# Reading a Two-Helix Binder Against an AAA Domain

The surface covered by this binder is a mixed one: exposed aromatic and aliphatic side chains lie beside positively charged arginines and a run of accessible backbone. It belongs to the NadR/Ttd14 AAA domain-containing protein from Comamonadaceae, and the binder is a 64-residue minibinder that lays two helices across it.

Target sequence: MKIAILGAESTGKTTLARAMQTALQQDHGQAVWVPEALRDWCVRRGRTPRPQEQQEIALAQAQAIDSAGPGYLLADTTPLMTAVYSDVIFGDQSLYRFALEHHTCFELTLLTDTDLPWVADGEQRGGPYWRTAVDRRLRQVLAQQALHYVLIQGHGEARTANALKALGRHPGAAQHAPDPACLLNRPA

Starting binder sequence: QTIEEEEDEMYESIMEEMGMKFAELGNAEDLSPEEREEEEEKLFKEFRAMIKEYEKFREERRRQ

Predicted structure:
């Protein structure tokens, strides 16, 4: 089962993804965390990506997600987040077609809320208003594309519990059957 | 100075200038929600125009 974790900067996506992975491994055996391809890219290149490099980030993220084996998969961001970021920050909408087509592989989409404090985290950020702008646009895109998502609020263990509750209520989570690419298209 | 270094300097200059402007907007505590949204959109338009100049600069140097 592939789970997308979306959210703007400083919304705790990685913390949530790792906590859910731990819980699912204990209860269901196989659960894989797919980290942000952006982080490895920045380490290897010694800088943040330019506008023209956003496509290779999106492709790398998709390939990491697609290469995961059976069981639960927790995608700590997806190509859709790269598309939204590139749209908001650089005014470049060219990644949406690829990102939306790829997003059909996720059975559940979680959106981490901006209810956590904003924290400066390197050179790829334009401050708290970039987080607000990205979050607003992401929600607009999800609504416009009729992409169902569950908003994840709270902090610490309560946040993880809220996400696991959302997963337990999802129809596909009751069975560990192989799922083809699946897009949840229902109002929250 | 190499082509790559010139491109990097232009990009970093844009990011520094716009980062300061976005930080100033974040520190402006007396704006209404509507005023803040207007200033945010103005800054994004300015930033995107500078990014377009960066992209044109890159394209012109790589046509060879």
């Amino acid at each position: 089962m592939k789970i997308a974790i979306l959210g703007a900067e400083s919304t705790g996506k990685t913390t949530l993804a790792r906590a859910m992975q731990t819980a699912l491994q204990q209860d269901h055996g196989q659960a894989v965390w797919v980290p942000e391809a952006l982080r490895d890219w920045c380490v290897r290149r010694g800088r943040t990506p330019r506008p023209q490099e956003q496509q290779e980030i999106a492709l790398a993220q998709a390939q990491a997600i697609d290469s995961a084996g059976p069981g639960y998969l927790l995608a700590d961001t997806t190509p859709l987040m790269t598309a939204v970021y590139s749209d908001v920050i650089f005014g470049d909408q060219s990644l949406y077609r690829f990102a939306l087509e790829h997003h059909t592989c996720f059975e559940l989409t979680l959106l981490t809320d901006t209810d956590l404090p904003w924290v400066a985290d390197g050179e790829q950020r334009g401050g708290p208003y970039w987080r607000t702008a990205v979050d607003r646009r992401l929600r607009q895109v999800l609504a416009q594309q009729a992409l169902h998502y569950v908003l994840i609020q709270g902090h610490g263990e309560a946040r993880t519990a809220n996400a696991l509750k959302a997963l337990g209520r999802h129809p596909g989570a009751a069975q560990h059957a192989p799922d083809p690419a699946c897009l949840l298209n229902r109002p929250a | 100075q190499t082509i790559e270094e010139e491109e990097d300097e232009m990009y970093e200059s844009i990011m520094e200038e716009m980062g300061m402007k976005f930080a100033e907007l974040g520190n402006a505590e007396d704006l209404s929600p509507e005023e803040r949204e207007e200033e945010e959109e103005k800054l994004f338009k300015e930033f995107r125009a500078m990014i377009k100049e960066y992209e044109k600069f890159r394209e012109e140097r790589r046509r060879q």

On the target, the patch comprises R50, P51 and Q52; the stretch from D87 to G91; and a helix carrying Y129, W130, A133 and R136. In the starting design, binder helix 1 brings D8 and E12 to R50 as salt bridges, while Y11 packs on R50 and P51, and M15 and F22 on W130. Binder helix 2 supplies F44 and F47 to the greasy center, E37 to R136, R48 to the backbone of D87 and V88, and I51, Y54 and R58 to the P51 and Q52 edge.

All structures and all binding effects described here are computed by prediction models; none was measured in a laboratory.

Each mutant below is built on the running best, which at first is the starting design.

## 1. E to Q at position 40 with F to L at position 44

E to Q at position 40 with F to L at position 44 is a predicted gain for binding, and both mutations are carried forward. Binder F44 packs on target V88, W130 and A133; L44 keeps only W130. Q40 now packs on Y129, where E40 made only marginal contact. The pose also shifts: D8 gains a salt bridge with R47, but E12 loses its own with R50. The smaller leucine may ease that shift, though the two mutations cannot be separated.

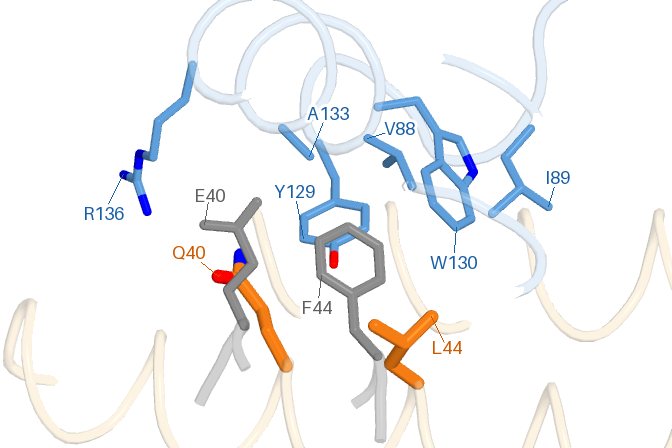
Binder mutations F44L and E40Q beside target residues V88, I89, Y129, W130, A133 and R136, with the old side chains gray, the new ones orange and the target's residues blue. In every panel, a dashed line is a polar contact in that particular model; the text goes by what most predictions agree on, which may be fewer bonds.

## 2. E to K at position 16 with E to K at position 55

When E to K at position 16 and E to K at position 55 are introduced into the running best, predicted binding to the target declines sharply. The running best stays as it was. K55 looks favorable by itself: it packs on target P51 and forms a salt bridge with D92, where E55 had little contact. Residue 16 has no steady partner before or after. D8 loses its salt bridge with R47 while E12 regains one with R50, so the contacts do not account for the size of the decline.

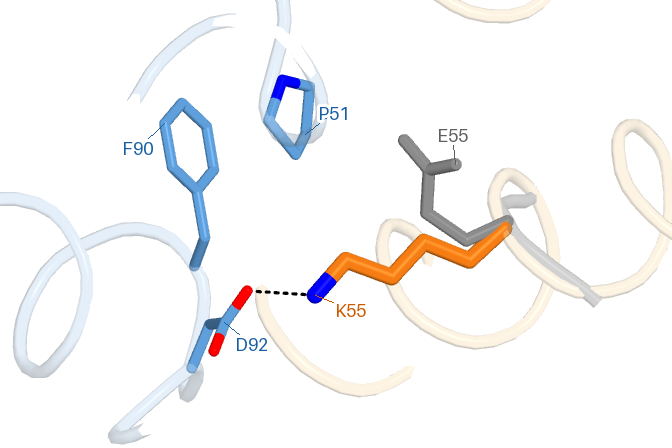
Binder mutation E55K near target residues P51, F90 and D92, with the old binder laid onto the new pose.

## 3. L to E at position 44 with R to A at position 58

Relative to the running best, L to E at position 44 with R to A at position 58 probably binds much worse, according to the model, and neither mutation is kept. L44 packs on target W130. E44 instead pairs with R47 in a different pose. R58 sits against R50, a like charge, yet A58 gives up that packing and gains nothing steady. A charged side chain likely suits the aromatic surface at W130 poorly, though the loss belongs to the pair.

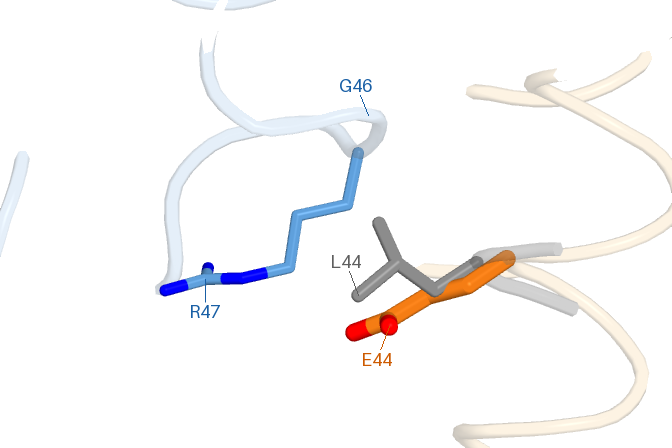
Binder mutation L44E near target residues G46 and R47, with the old binder laid onto the new pose.

## 4. E to T at position 16 with E to D at position 37

In the event of E to T at position 16 with E to D at position 37, predicted affinity for the target will probably decrease, by a plain but not extreme margin. The running best is retained. E37 holds a salt bridge with target R136, and D37 has no steady contact. Aspartate carries the same charge on a shorter side chain, so reach is a likely reason. Residue 16 touches nothing steadily in either form.

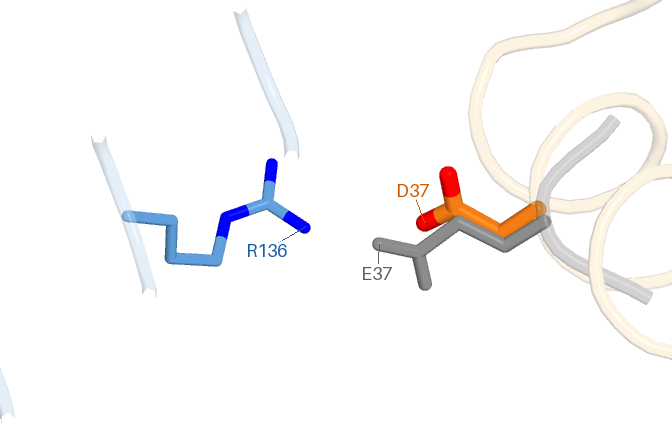
Binder mutation E37D beside target residue R136.

## 5. F to L at position 22 with R to F at position 48

F to L at position 22 with R to F at position 48, when placed in the running best, strongly and unfavorably shifts predicted binding to the target. Both are dropped. F22 packs on target G126, Y129 and W130, and R48 hydrogen-bonds to the backbone of D87, V88 and I89 while packing on F90. The mutant's placement is too uncertain to read new contacts. Phenylalanine's side chain cannot form hydrogen bonds like those of R48, which may contribute.

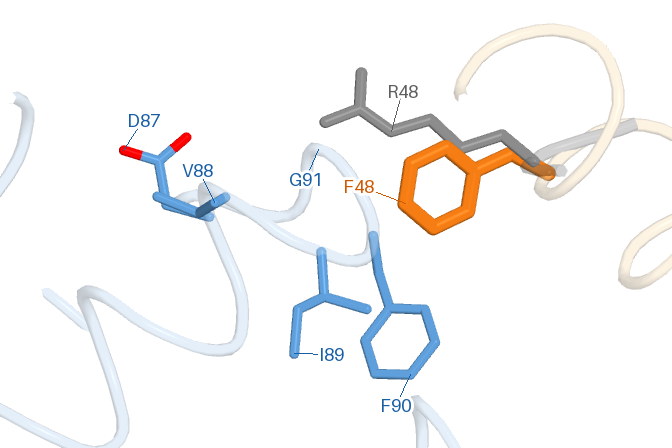
Binder mutation R48F near target residues D87, V88, I89, F90 and G91, with the mutant laid onto the earlier pose.

## 6. E to D at position 16 with E to K at position 55

Mutant E to D at position 16 with E to K at position 55; predicted target binding enhanced. It becomes the running best. K55 again packs on target P51 and pairs with D92, while D16 forms a salt bridge with R125 that E16 lacked. E12 also regains R50. The second mutant carried the same K55 but lysine at 16, so the comparison isolates residue 16: with K55 present, aspartate is predicted to be far better than lysine, probably because its negative charge suits R125.

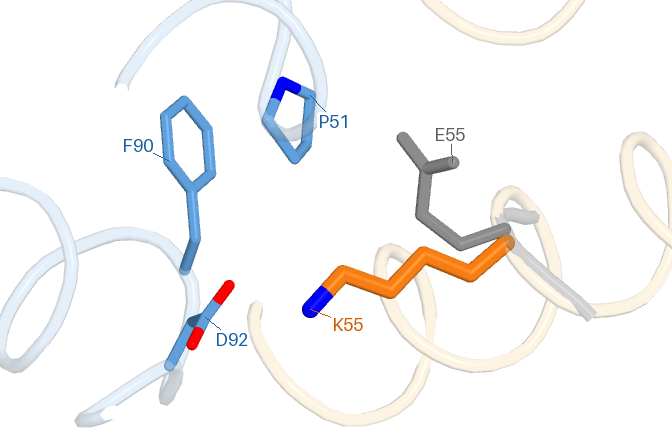
Binder mutation E55K near target residues P51, F90 and D92, with the old binder laid onto the new pose.

## 7. Y to L at position 11 with R to K at position 58

Y to L at position 11 with R to K at position 58 is a large predicted loss for binding, so the running best is unchanged. Y11 packs on target R50 and P51, and R58 on Q52. No dependable pose emerges for the mutant, leaving its contacts unknown. Leucine lacks tyrosine's aromatic ring and hydroxyl, a possible cause, but K58 may share the blame.

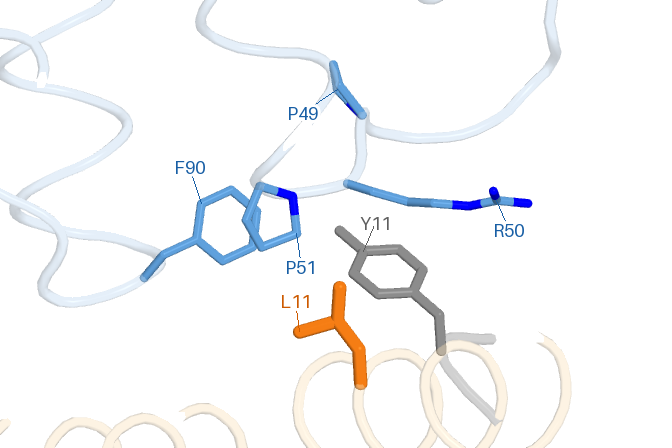
Binder mutation Y11L near target residues P49, R50, P51 and F90.

## 8. R to Y at position 48 with K to H at position 55

When R to Y at position 48 and K to H at position 55 are introduced into the running best, predicted binding to the target declines greatly. Neither is carried forward. R48 hydrogen-bonds to the backbone of target V88 and packs on G91; K55 packs on P51 and pairs with D92. Histidine is less reliably charged than lysine, which may weaken the attraction to D92. The mutant's own contacts cannot be read with confidence.

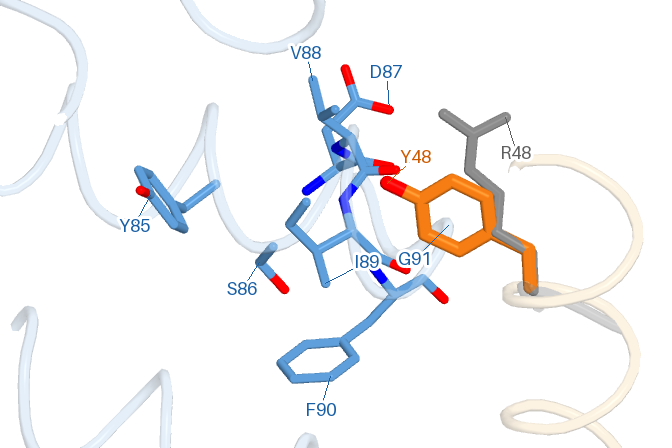
Binder mutation R48Y near target residues Y85, S86, D87, V88, I89, F90 and G91, with the mutant laid onto the earlier pose.

## 9. D to Q at position 8 with R to Y at position 48

Relative to the running best, D to Q at position 8 with R to Y at position 48 probably binds much worse in the prediction, and the running best stands. D8 makes a salt bridge with target R50, which uncharged glutamine cannot make. Tyrosine at 48 appears in a second losing pair, now with K55 intact. That adds to the doubt about Y48 without isolating it, and the pose is again unreliable.

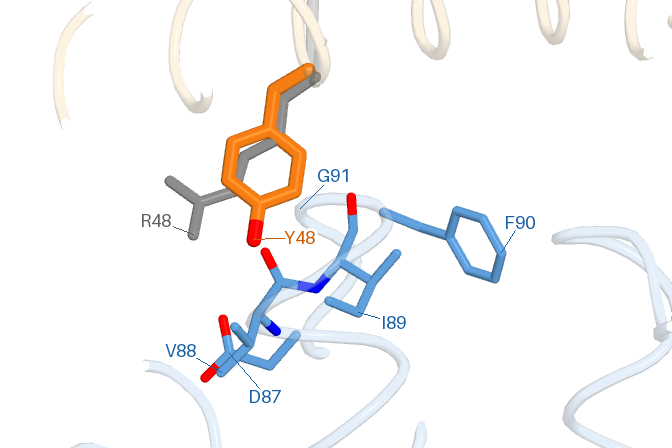
Binder mutation R48Y near target residues D87, V88, I89, F90 and G91, with the mutant laid onto the earlier pose.

## 10. E to M at position 37 with R to M at position 58

In the event of E to M at position 37 with R to M at position 58, predicted affinity for the target will probably decrease by a large margin. Both mutations are discarded. E37's salt bridge with target R136 goes, and M37 is left with only slight contact there. M58 still packs on Q52, as R58 did. Losing the negative charge opposite R136 is the likelier explanation, although L44 also loses its packing on Y129.

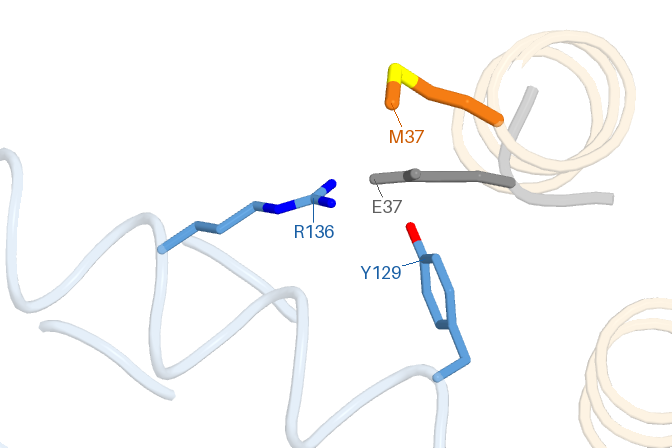
Binder mutation E37M near target residues Y129 and R136.

## 11. E to N at position 12 with D to E at position 16

E to N at position 12 with D to E at position 16, when placed in the running best, strongly and unfavorably shifts predicted binding to the target. The running best remains. E12 has salt bridges with target R50 and R125; N12 keeps only a hydrogen bond to R50. E16 retains the charge of D16 but just a faint contact with R125. Asparagine's missing charge probably matters between two arginines.

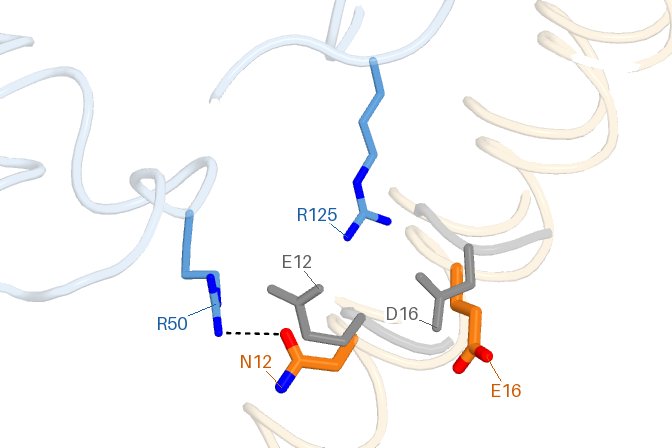
Binder mutations E12N and D16E near target residues R50 and R125.

## 12. D to Q at position 16 with E to P at position 41

Mutant D to Q at position 16 with E to P at position 41; predicted target binding greatly diminished. Neither mutation is kept. D16 loses its salt bridge with target R125, since glutamine is neutral, and E12 loses its own link to R125. E41 has only slight contact with Y129, and P41 none. Proline commonly disrupts helices, so it may do harm without any lost contact.

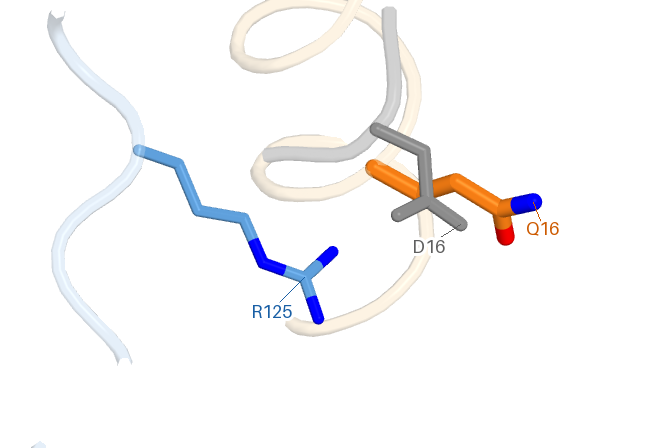
Binder mutation D16Q near target residue R125.

## 13. G to L at position 19 with R to K at position 48

G to L at position 19 with R to K at position 48 is a large predicted loss for binding, and the running best holds. G19 makes marginal contact with target R125, whereas L19 packs on the target's E9, Y85 and I89 in a different pose. K48 packs on R47 and no longer hydrogen-bonds to the backbone of V88. Keeping a positive charge at 48 is evidently not enough in this pair.

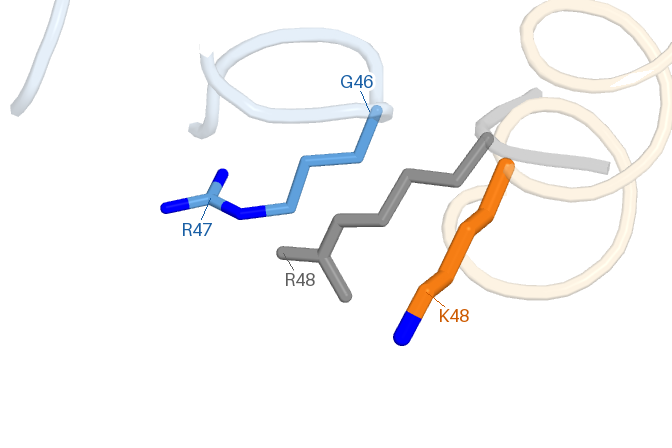
Binder mutation R48K near target residues G46 and R47, with the old binder laid onto the new pose.

## 14. F to Q at position 47 with R to H at position 48

When F to Q at position 47 and R to H at position 48 are introduced into the running best, predicted binding to the target improves. Both are carried forward. F47 packs on target I89, F90 and W130; Q47 trades that for a hydrogen bond to the backbone of I89. H48 bonds to the backbone of V88 and G91 and packs on F90 and G91. Polar side chains plausibly suit this exposed backbone, but the gain is shared.

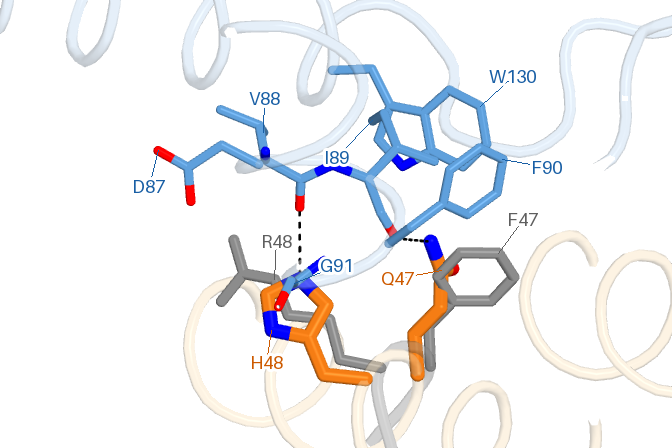
Binder mutations R48H and F47Q near target residues D87, V88, I89, F90, G91 and W130.

## 15. Y to W at position 11 with Q to I at position 47

Relative to the running best, Y to W at position 11 with Q to I at position 47 probably binds much worse, as modelled, and is set aside. Y11 packs on target R50, P51 and F90. Tryptophan is also aromatic, so a ring alone does not secure position 11. I47 cannot replace Q47's side-chain hydrogen bond to the backbone of I89, a possible reason for the loss. The mutant's pose is not trustworthy.

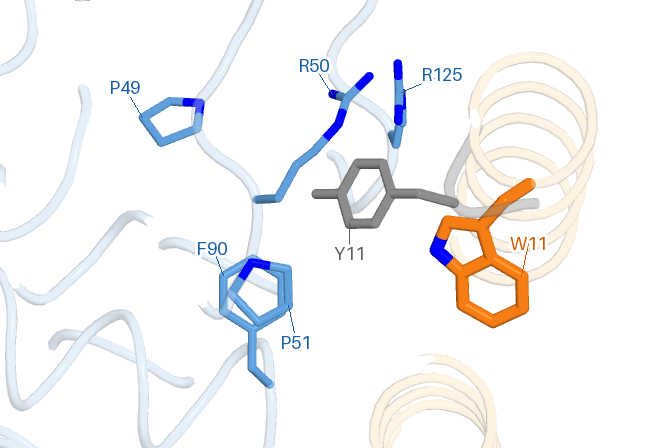
Binder mutation Y11W near target residues P49, R50, P51, F90 and R125, with the mutant laid onto the earlier pose.

## 16. E to L at position 12 with F to Y at position 22

In the event of E to L at position 12 with F to Y at position 22, predicted affinity for the target will probably decrease greatly. The running best is not replaced. E12 bridges target R50 and R125, and uncharged leucine cannot. F22 packs on G126 and Y129; Y22 adds a polar hydroxyl, whose effect is unclear because the new pose is uncertain.

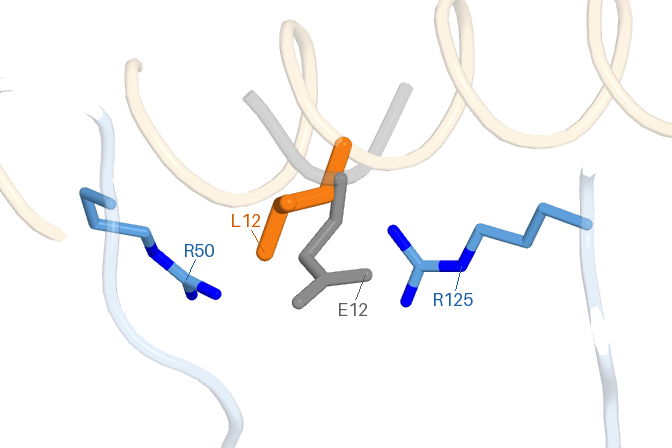
Binder mutation E12L near target residues R50 and R125, with the mutant laid onto the earlier pose.

## The overall best and what this target wants

The overall best is the mutant from section 14, with D16, Q40, L44, Q47, H48 and K55. It is predicted to bind far better than the starting design, through a confidently modelled interface.

Final binder sequence: QTIEEEEDEMYESIMDEMGMKFAELGNAEDLSPEEREEEQEKLLKEQHAMIKEYKKFREERRRQ

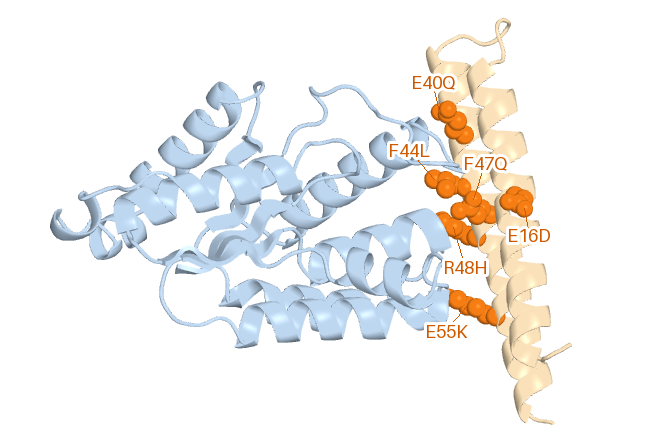
The whole final complex, with the target pale blue, the binder pale orange and the side chains that differ from the start shown as orange spheres.

The predictions favor acids facing the target's arginines: D8 and E12 toward R50, E12 and D16 toward R125, and E37 toward R136. Neutral replacements at these positions all fall in losing pairs, and even swaps between aspartate and glutamate at 16 and 37 warrant caution. K55 answers the acidic D92.

Along the target's V88 to G91 backbone, the favored pair is Q47 and H48, polar side chains that can hydrogen-bond. Phenylalanine, tyrosine and lysine at 48 all appear in losing pairs, as does isoleucine at 47.

For packing, the predictions favor Y11 against R50, P51 and F90, F22 against G126 and Y129, and L44 against Y129, with I51 and Y54, never varied, covering P51. Replacements at 11 and 22 lost even when they were aromatic, and a charge at 44 is best avoided. R58 is worth keeping, though every change there came with another mutation. Most mutations were paired, so these are leanings for design, not settled rules.